Student: The target is a heme-binding protein from Pseudomonadota: MSRSIKRLAAGTAAAACLGLAGAAQADVFNQRMMSMELANDIAEAAVLACREKGHQTSAVVVDRAGNDRAVLRDNLAAVQTIQIAGDKARATVMSGTSSGNFRDNREDIRMEMNHVDGIIMLEGGLPIEVAGSMIGAVGVSGAPGGDLDEECAQAALDSVQERLDFAM

The starting antibody Fv is: VH: EVQLQQSGAELVRPGASVKLSCTASGFTSDSSYTHWVKQRPEQGLEWIGRIDLEEGSTRYAPKFQDKATITADTSSNTAYLQLSSLTSEDTAVYYCTRKDFSKDGRVDYWGQGTTLTVSS VL: DIQMTQTTSSLSASLGDRVTISCRASQDINGYLNWYQQKPDGTVKLLIYYADNLASGVPSRFSGSGSGTDYSLTISNLEQEDIATYFCQQVYSYPPTFGGGTKLEIK

Backbone model:
């Protein structure tokens, strides 16, 4: 029987190790961290993008380690959407790709991953990248489908793209 | 048993539109997306987009966003690819494909391909 | 879009040989790479997904490896039925993109 969790862990470990980047010879390395202001602006832009489309959502921005940097819930969004949005963002940082791509390409391990706290294999999580390196993720929950949640997340990332580009 | 059956070859004039079909049968696992891929000898394989057959949600490659429209008929398990304002650049073989996941791993099923020729 | 490059477009080998086909991404794709086989009749088959997972029903002589930007498909004991064109595909970000293909012929 194949050990799908072993292969995911190897791939995820490689992604996590790349987040700690550095040559195999480096004992310490430098890592970019998003500011509170950037994280909050992304979360707010995502919630407002969904509101403009007629949906009440929550948005959660996490850093590369999966820790919350900003949490926003729209006025009428269900409280459960906070956890779901956060879990989409954490699935993104763990898998190294959007939560939708992770679900689409690794459904072979979905049953195992459903037992992991703090992630959910649903659309709506997108990486936040500077110079091609992931510095965190944004997750959105509360629209009628995960594809709509992801559209809001993408609109938020588009709204700050120049700031991400300027950060190098 | 498990298959994706595509519509037959098409010969069309520039400026026209065409609608290609892809019908799924025999699938036992839950797979939500049908993808469309274009193949030309000189430019290789290009992903066009995909559709969720049950929800109807779509996503397109930017290159095809104004060229392609993907739709579905859930009752017949059929996805459609409509191509508009045809030019010679649209001459290609078009494939539909679906992923199938099981506890023994993954299998991708591809249709047999539909040849589209755009001739002036 | 992420560009996928297969620098070897055509490759000849003898039965029983070990063959390696290379694929390079224009940016880190974190292992989100598939390998496909297309037979001369147009039939397409998934061989490898997520860089090194063997697809169901694929012979164990096929294997994948790589990380970051550099990936490889290896056929360890070439057989006549392996005459085909091999494509890599990244599925890290939309749109998924394919390499240009490597055509494998038997000497």
């Amino acid at each position: 029987m194949s050990r799908s969790i072993k292969r995911l862990a190897a791939g995820t470990a490689a992604a996590a190790c790349l987040g700690l980047a550095g040559a195999a010879q480096a004992d310490v390395f430098n890592q970019r961290m998003m500011s509170m202001e950037l994280a909050n602006d992304i979360a707010e832009a995502a919630v407002l993008a969904c509101r403009e489309k007629g949906h009440q959502t929550s948005a959660v921005v996490v850093d590369r380690a999966g820790n919350d940097r900003a949490v926003l819930r729209d006025n009428l969004a269900a409280v459960q959407t906070i956890q779901i949005a956060g879990d989409k963002a954490r699935a993104t940082v763990m898998s190294g790709t959007s939560s939708g791509n992770f679900r689409d390409n690794r459904e072979d391990i979905r049953m195992e991953m459903n037992h992991v706290d703090g992630i959910i294999m649903l659309e709506g999580g997108l990486p936040i990248e500077v110079a091609g390196s992931m510095i965190g993720a944004v997750g959105v929950s509360g629209a009628p489908g995960g594809d709509l949640d992801e559209e809001c997340a993408q609109a938020a990332l588009d709204s700050v793209q120049e700031r991400l580009d300027f950060a190098m | 048993e498990v298959q994706l059956q595509q519509s037959g070859a098409e010969l069309v004039r520039p400026g026209a539109s065409v609608k290609l079909s892809c019908t799924a049968s025999g699938f036992t696992s839950d797979s939500s997306y049908t993808h469309w891929v274009k193949q030309r000898p000189e430019q290789g394989l290009e992903w066009i987009g995909r559709i969720d057959l049950e929800e109807g949600s779509t996503r397109y490659a930017p290159k095809f966003q104004d060229k392609a429209t993907i739709t579905a008929d859930t009752s017949s398990n059929t996805a459609y690819l409509q191509l508009s304002s045809l030019t010679s650049e649209d001459t290609a073989v078009y494939y539909c494909t679906r992923k199938d996941f099981s506890k023994d791993g993954r299998v991708d099923y591809w249709g047999q391909g539909t040849t589209l020729t755009v001739s002036s | 879009d992420i560009q996928m490059t297969q620098t070897t477009s055509s490759l000849s080998a003898s039965l029983g040989d070990r063959v390696t086909i290379s694929c390079r991404a224009s940016q880190d794709i974190n292992g989100y790479l598939n390998w496909y086989q297309q037979k001369p009749d147009g039939t397409v088959k998934l061989l490898i997904y997520y860089a090194d997972n063997l697809a169901s029903g694929v012979p164990s002589r096929f294997s994948g490896s790589g990380s970051g930007t550099d990936y490889s498909l290896t056929i360890s004991n070439l057989e006549q039925e392996d005459i085909a064109t091999y494509f890599c595909q990244q599925v890290y970000s939309y749109p998924p993109t394919f390499g240009g293909g490597t055509k494998l012929e038997i000497k």

How does it sit?

Tutor: Its structures and binding outcomes are all predictions, with no measurements behind them. Numbering runs sequentially along each chain. The light chain lies against target Ser95 to Thr97, both chains meet target Asn101 to Asp108, and heavy Arg50 and Arg59 form salt bridges with target Glu123 and Glu150.

Student: Quick sanity check on heavy phenylalanine 101 to tyrosine: gain, loss, or wash?

Tutor: A predicted loss. This CDR-H3 ring still rests against target Glu107 and Asp108 and adds a hydrogen bond to the Asp104 backbone, so the contacts don't explain it.

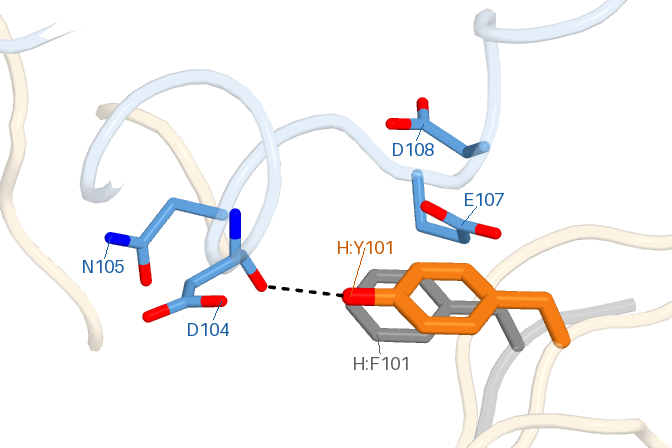
Heavy phenylalanine 101 to tyrosine near target Asp104, Glu107 and Asp108, with the old side chain gray, the new orange and target residues blue. Throughout, dashed lines are the polar contacts of just the one model drawn; only those that persist from model to model count as bonds in the text.

Student: Is heavy phenylalanine 101 to leucine, with light asparagine 53 to threonine, neutral for binding?

Tutor: Yes, about neutral in the prediction. The pose shifts, but leucine covers the same acidic pair, suggesting a ring is optional. Light 53 makes no lasting contact either way.

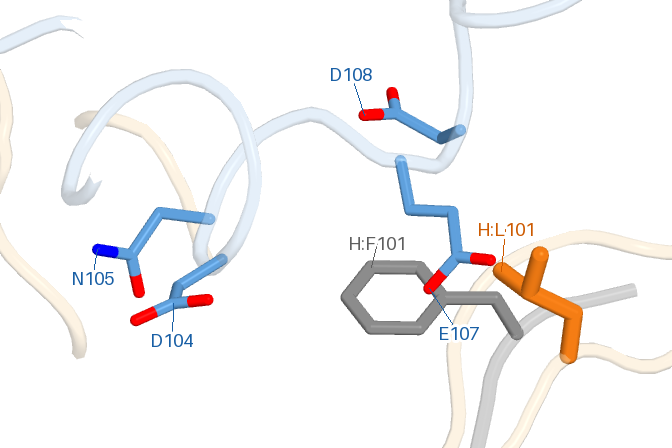
Heavy phenylalanine 101 to leucine near target Glu107 and Asp108.

Student: Tell me if heavy arginine 106 to leucine, with light valine 91 to tyrosine, compromises binding.

Tutor: Yes, severely, as modelled, and no reliable pose emerges. The arginine only grazes target Asn105, while the CDR-L3 valine packs against it. Tyrosine may crowd that spot, but neither mutation is isolated.

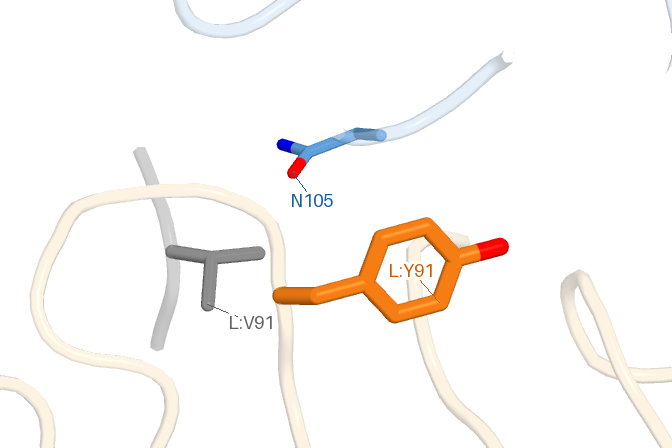
Light valine 91 to tyrosine near target Asn105.

Student: Is heavy phenylalanine 101 to leucine, with light aspartate 52 to glutamate, expected to enhance or reduce affinity?

Tutor: Expected to reduce it, and the pose is uncertain. Leucine is tolerated in the earlier pairing, which casts suspicion on the glutamate, although light Asp52 has no stable target contact to lose.

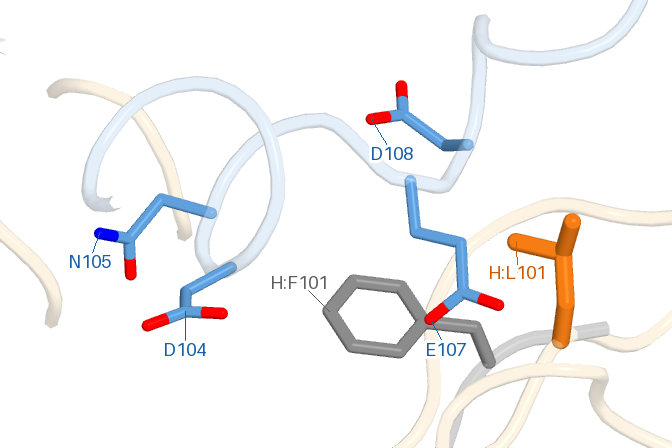
Heavy phenylalanine 101 to leucine beside target Glu107 and Asp108.

Student: Could light proline 96 to tyrosine cost the binder some grip?

Tutor: No, the predicted grip tightens. Proline makes no lasting contact, whereas tyrosine hydrogen-bonds to target Asn101, Asp104 and Asn105, probably because it can reach that polar helix from CDR-L3. The pose shifts, adding packing of heavy Ser57 against target Asp147 and heavy Lys99 against target Asp104. This becomes the working design.

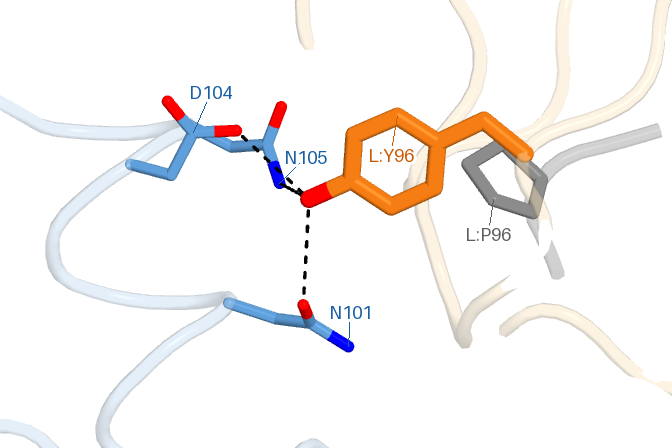
Light proline 96 to tyrosine near target Asn101, Asp104 and Asn105.

Student: Does heavy glutamate 55 to serine, with heavy arginine 106 to histidine, weaken binding?

Tutor: Yes, in the prediction. Serine removes a like charge near target Asp147, which should help, but histidine loses the arginine's hydrogen bond to the target Asn105 backbone. Either mutation could be responsible.

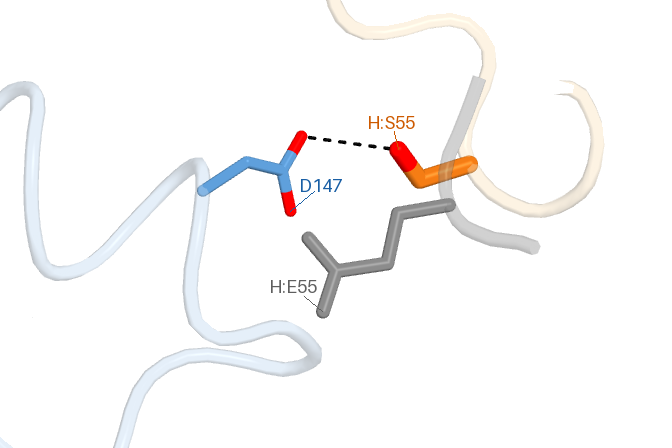
Heavy glutamate 55 to serine near target Asp147, with the old binder laid onto the new pose.

Student: Heavy lysine 103 to glutamate: gain, loss, or wash?

Tutor: A predicted wash. Neither side chain engages the target, which probably explains why reversing this CDR-H3 charge matters little.

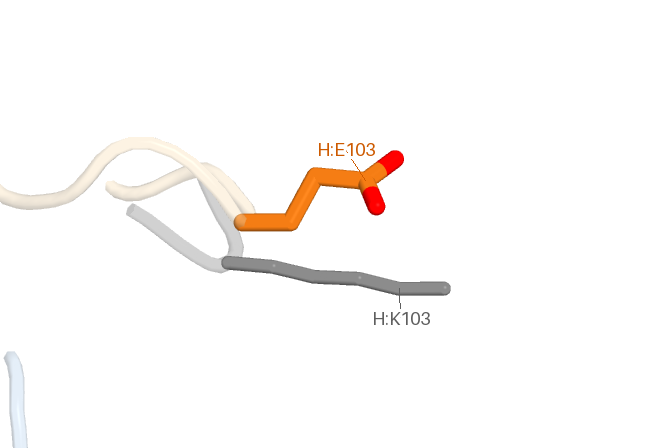
Heavy lysine 103 to glutamate, with no target residue close enough to draw.

Student: Is heavy serine 32 to tryptophan, with light valine 91 to tyrosine, a neutral change?

Tutor: No, it's predicted to be very detrimental, with no dependable pose. The serine has no stable contact, while the valine packs against target Asn105 and bonds to it through its own backbone. Both mutants carrying light Tyr91 fare badly, suggesting limited room, though neither tests it alone.

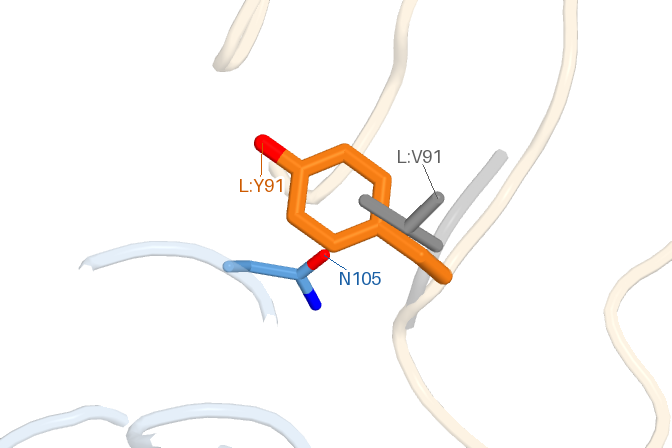
Light valine 91 to tyrosine beside target Asn105.

Student: Tell me if heavy arginine 106 to serine compromises binding.

Tutor: No, predicted binding is essentially intact. The hydrogen bond to the target Asn105 backbone goes, as does heavy Lys99's packing against target Asp104, so both seem dispensable.

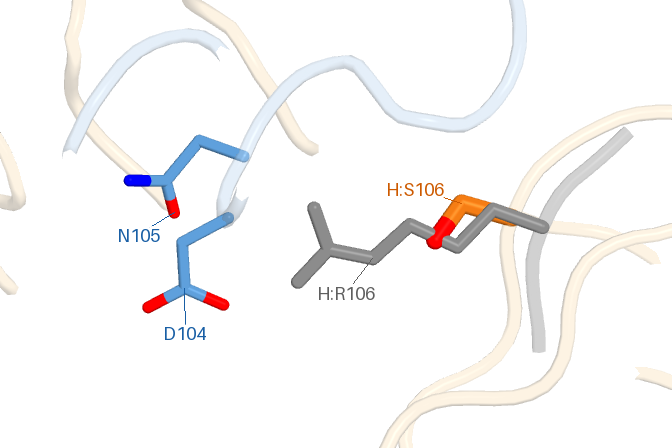
Heavy arginine 106 to serine near target Asp104 and Asn105.

Student: Should heavy arginine 50 to alanine, with heavy aspartate 52 to glycine, enhance or reduce affinity?

Tutor: It's expected to reduce it greatly. The CDR-H2 salt bridge to target Glu123 disappears, and the pose shifts, putting alanine against target Phe166. Losing that charge pair is a plausible cause, but glycine, replacing a residue without lasting target contact, might also loosen the loop.

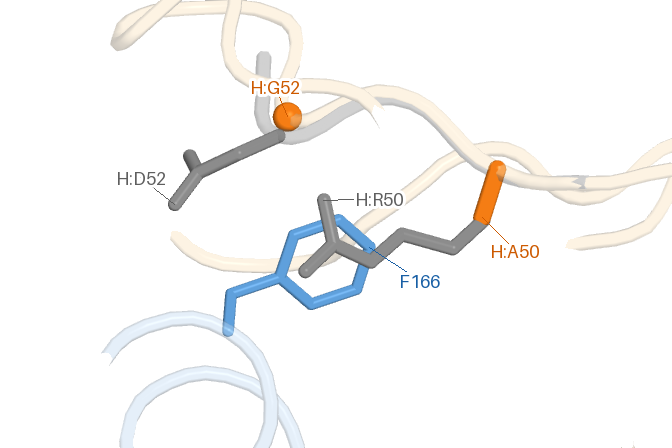
Heavy arginine 50 to alanine and aspartate 52 to glycine, with target Phe166 and the old binder laid onto the new pose.

Student: Could light tyrosine 32 to glycine loosen the grip?

Tutor: Yes, the modelled grip loosens sharply. This CDR-L1 tyrosine lies against target Ser95 and Thr97 and hydrogen-bonds to the Ser95 backbone. Glycine does neither, and new contacts elsewhere, including heavy His35 with target Asp104, apparently cannot compensate.

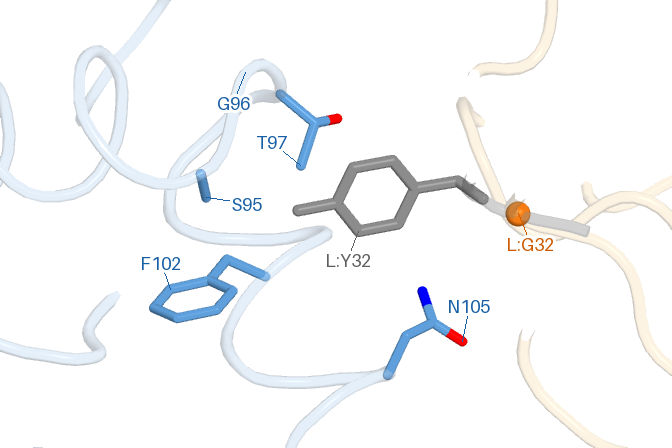
Light tyrosine 32 to glycine near target Ser95, Gly96 and Thr97.

Student: Does heavy glutamate 54 to tyrosine, with heavy phenylalanine 101 to methionine, weaken binding?

Tutor: No, predicted binding looks unaffected. Heavy 54 has no stable contact before or after. Methionine keeps the packing against target Glu107 and adds Asp108, again suggesting that a nonaromatic hydrophobic side chain can serve.

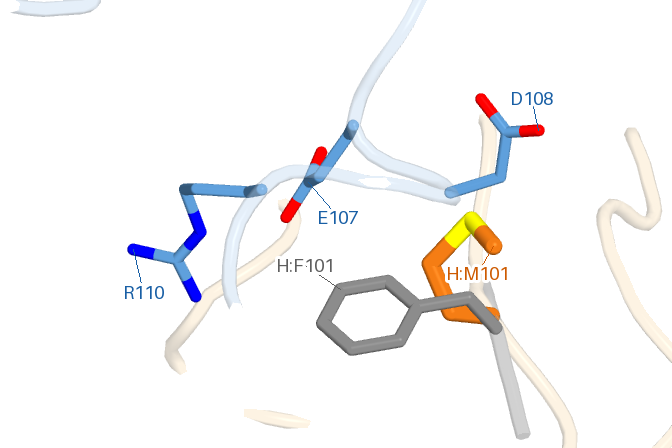
Heavy phenylalanine 101 to methionine near target Glu107, Asp108 and Arg110.

Student: Quick check on heavy serine 102 to glutamate with light valine 91 to isoleucine: gain, loss, or wash?

Tutor: A predicted gain. Isoleucine keeps valine's contacts with target Asn105 and adds a backbone hydrogen bond to Asn101. Heavy Tyr33 trades target Glu123 for Arg103 and Glu107, and heavy Glu55 no longer sits close to target Asp147. A slightly larger aliphatic group may fit better, but heavy Glu102 could contribute despite lacking contacts. Both enter the working design.

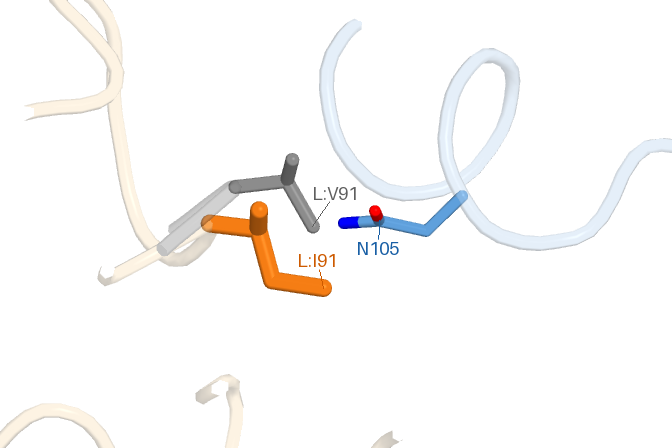
Light valine 91 to isoleucine near target Asn105.

Student: Is heavy glutamate 54 to glycine neutral?

Tutor: No, it's computed to be detrimental. In the current working design, this glutamate forms salt bridges with target Arg103 and Arg110. Glycine loses both, and heavy Ser57's hydrogen bond to target Glu123 also goes. Tyrosine may be tolerated earlier because those bridges are absent from that design.

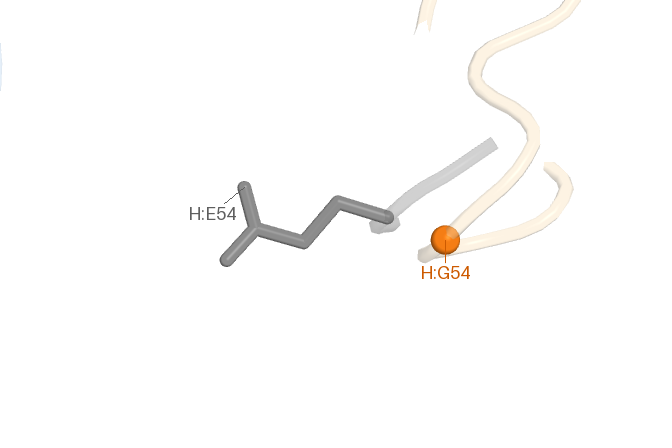
Heavy glutamate 54 to glycine, with the old binder laid onto the new pose and no target residue close enough to draw.

Student: Tell me if heavy arginine 106 to glutamate compromises binding.

Tutor: It doesn't; it strengthens predicted binding. Arginine only brushes target Asn105 here, and glutamate makes no lasting contact. Elsewhere, heavy Ser32 gains a hydrogen bond to target Glu107, and heavy Tyr33 to Asp104 and Arg110, while some contacts with target Arg103 and heavy His35's bond to target Asp104 are lost. Since serine is neutral in an earlier design, the negative charge may help indirectly. This becomes the working design.

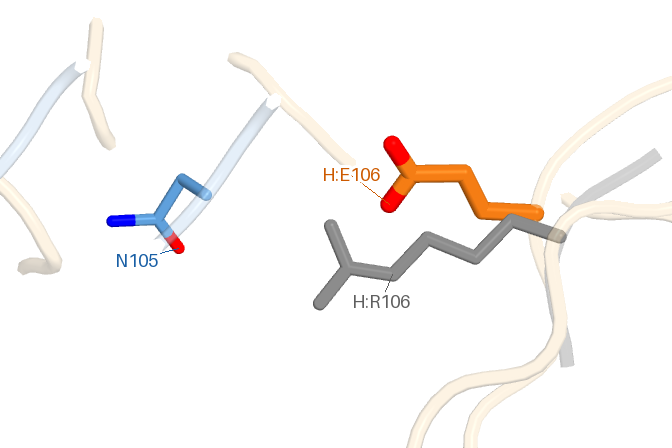
Heavy arginine 106 to glutamate near target Asn105.

Student: Is heavy tyrosine 33 to glycine, with light tyrosine 96 to proline, expected to be enhancing or reducing?

Tutor: Expected to be strongly reducing, with no trustworthy pose. Gone are the heavy ring, which packs against target Asp104 and Glu107, and the light ring, which packs against Asn101, along with their hydroxyls. Their separate shares are unknown.

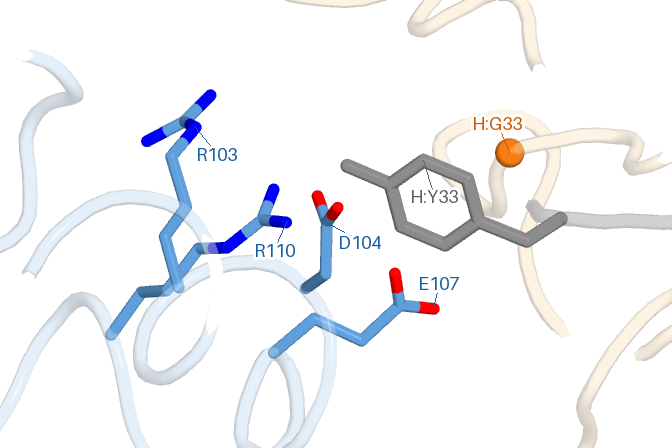
Heavy tyrosine 33 to glycine near target Arg103, Asp104, Glu107 and Arg110.

Student: Could heavy phenylalanine 101 to tyrosine, with light tyrosine 96 to asparagine, cost some grip?

Tutor: Yes, a great deal in the prediction. Asparagine hardly reaches target Asn101 and loses the hydrogen bonds to it and Asn105, so polarity without length seems insufficient. Heavy Tyr101 keeps its packing and bonds to the target Asn105 backbone, but that mutation is unfavorable alone in the starting design, so both may contribute.

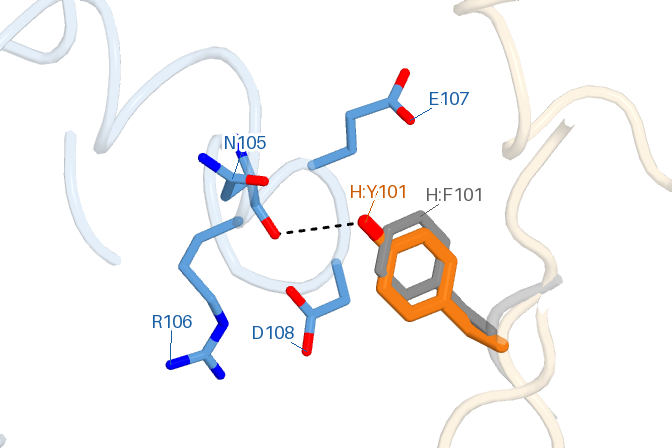
Heavy phenylalanine 101 to tyrosine near target Asn105, Arg106, Glu107 and Asp108.

Student: Which design comes out best?

Tutor: The one combining light Ile91 and Tyr96 with heavy Glu102 and Glu106. It is predicted to bind far better than the start, with a confidently modelled interface: VH: EVQLQQSGAELVRPGASVKLSCTASGFTSDSSYTHWVKQRPEQGLEWIGRIDLEEGSTRYAPKFQDKATITADTSSNTAYLQLSSLTSEDTAVYYCTRKDFEKDGEVDYWGQGTTLTVSS VL: DIQMTQTTSSLSASLGDRVTISCRASQDINGYLNWYQQKPDGTVKLLIYYADNLASGVPSRFSGSGSGTDYSLTISNLEQEDIATYFCQQIYSYPYTFGGGTKLEIK

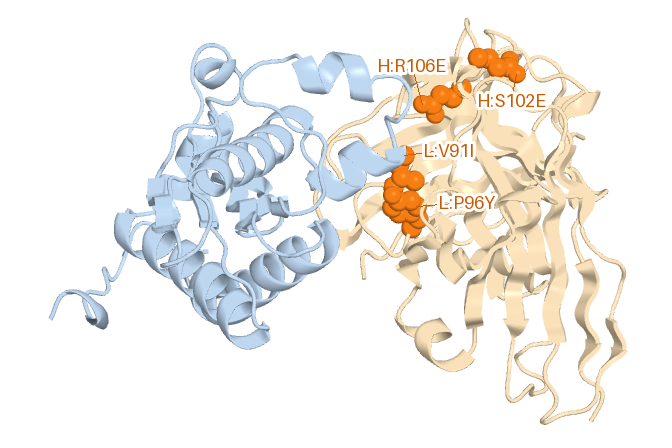
The final complex, target pale blue and binder pale orange, with side chains that differ from the start as orange spheres.

Student: What does this target want from a binder?

Tutor: The predictions favor tyrosines that both pack and hydrogen-bond: light 96 at target Asn101 and Asn105, light 32 at Ser95 and Thr97, and probably heavy 33 at Asp104, Glu107 and Arg110. They favor a modest aliphatic side chain at light 91 and a hydrophobic one at heavy 101, over target Glu107 and Asp108.

Charges also appear to matter. In the final model, heavy Arg50 pairs with target Asp104, heavy Arg59 with Glu123 and Glu150, and heavy Glu55 with Arg103. Glutamate is preferred to arginine at heavy 106 and to glycine at heavy 54, though neither position contacts the target in that model.

The predictions argue against shrinking the interface tyrosines or heavy Arg50, and against tyrosine at heavy 101 or, less certainly, light 91.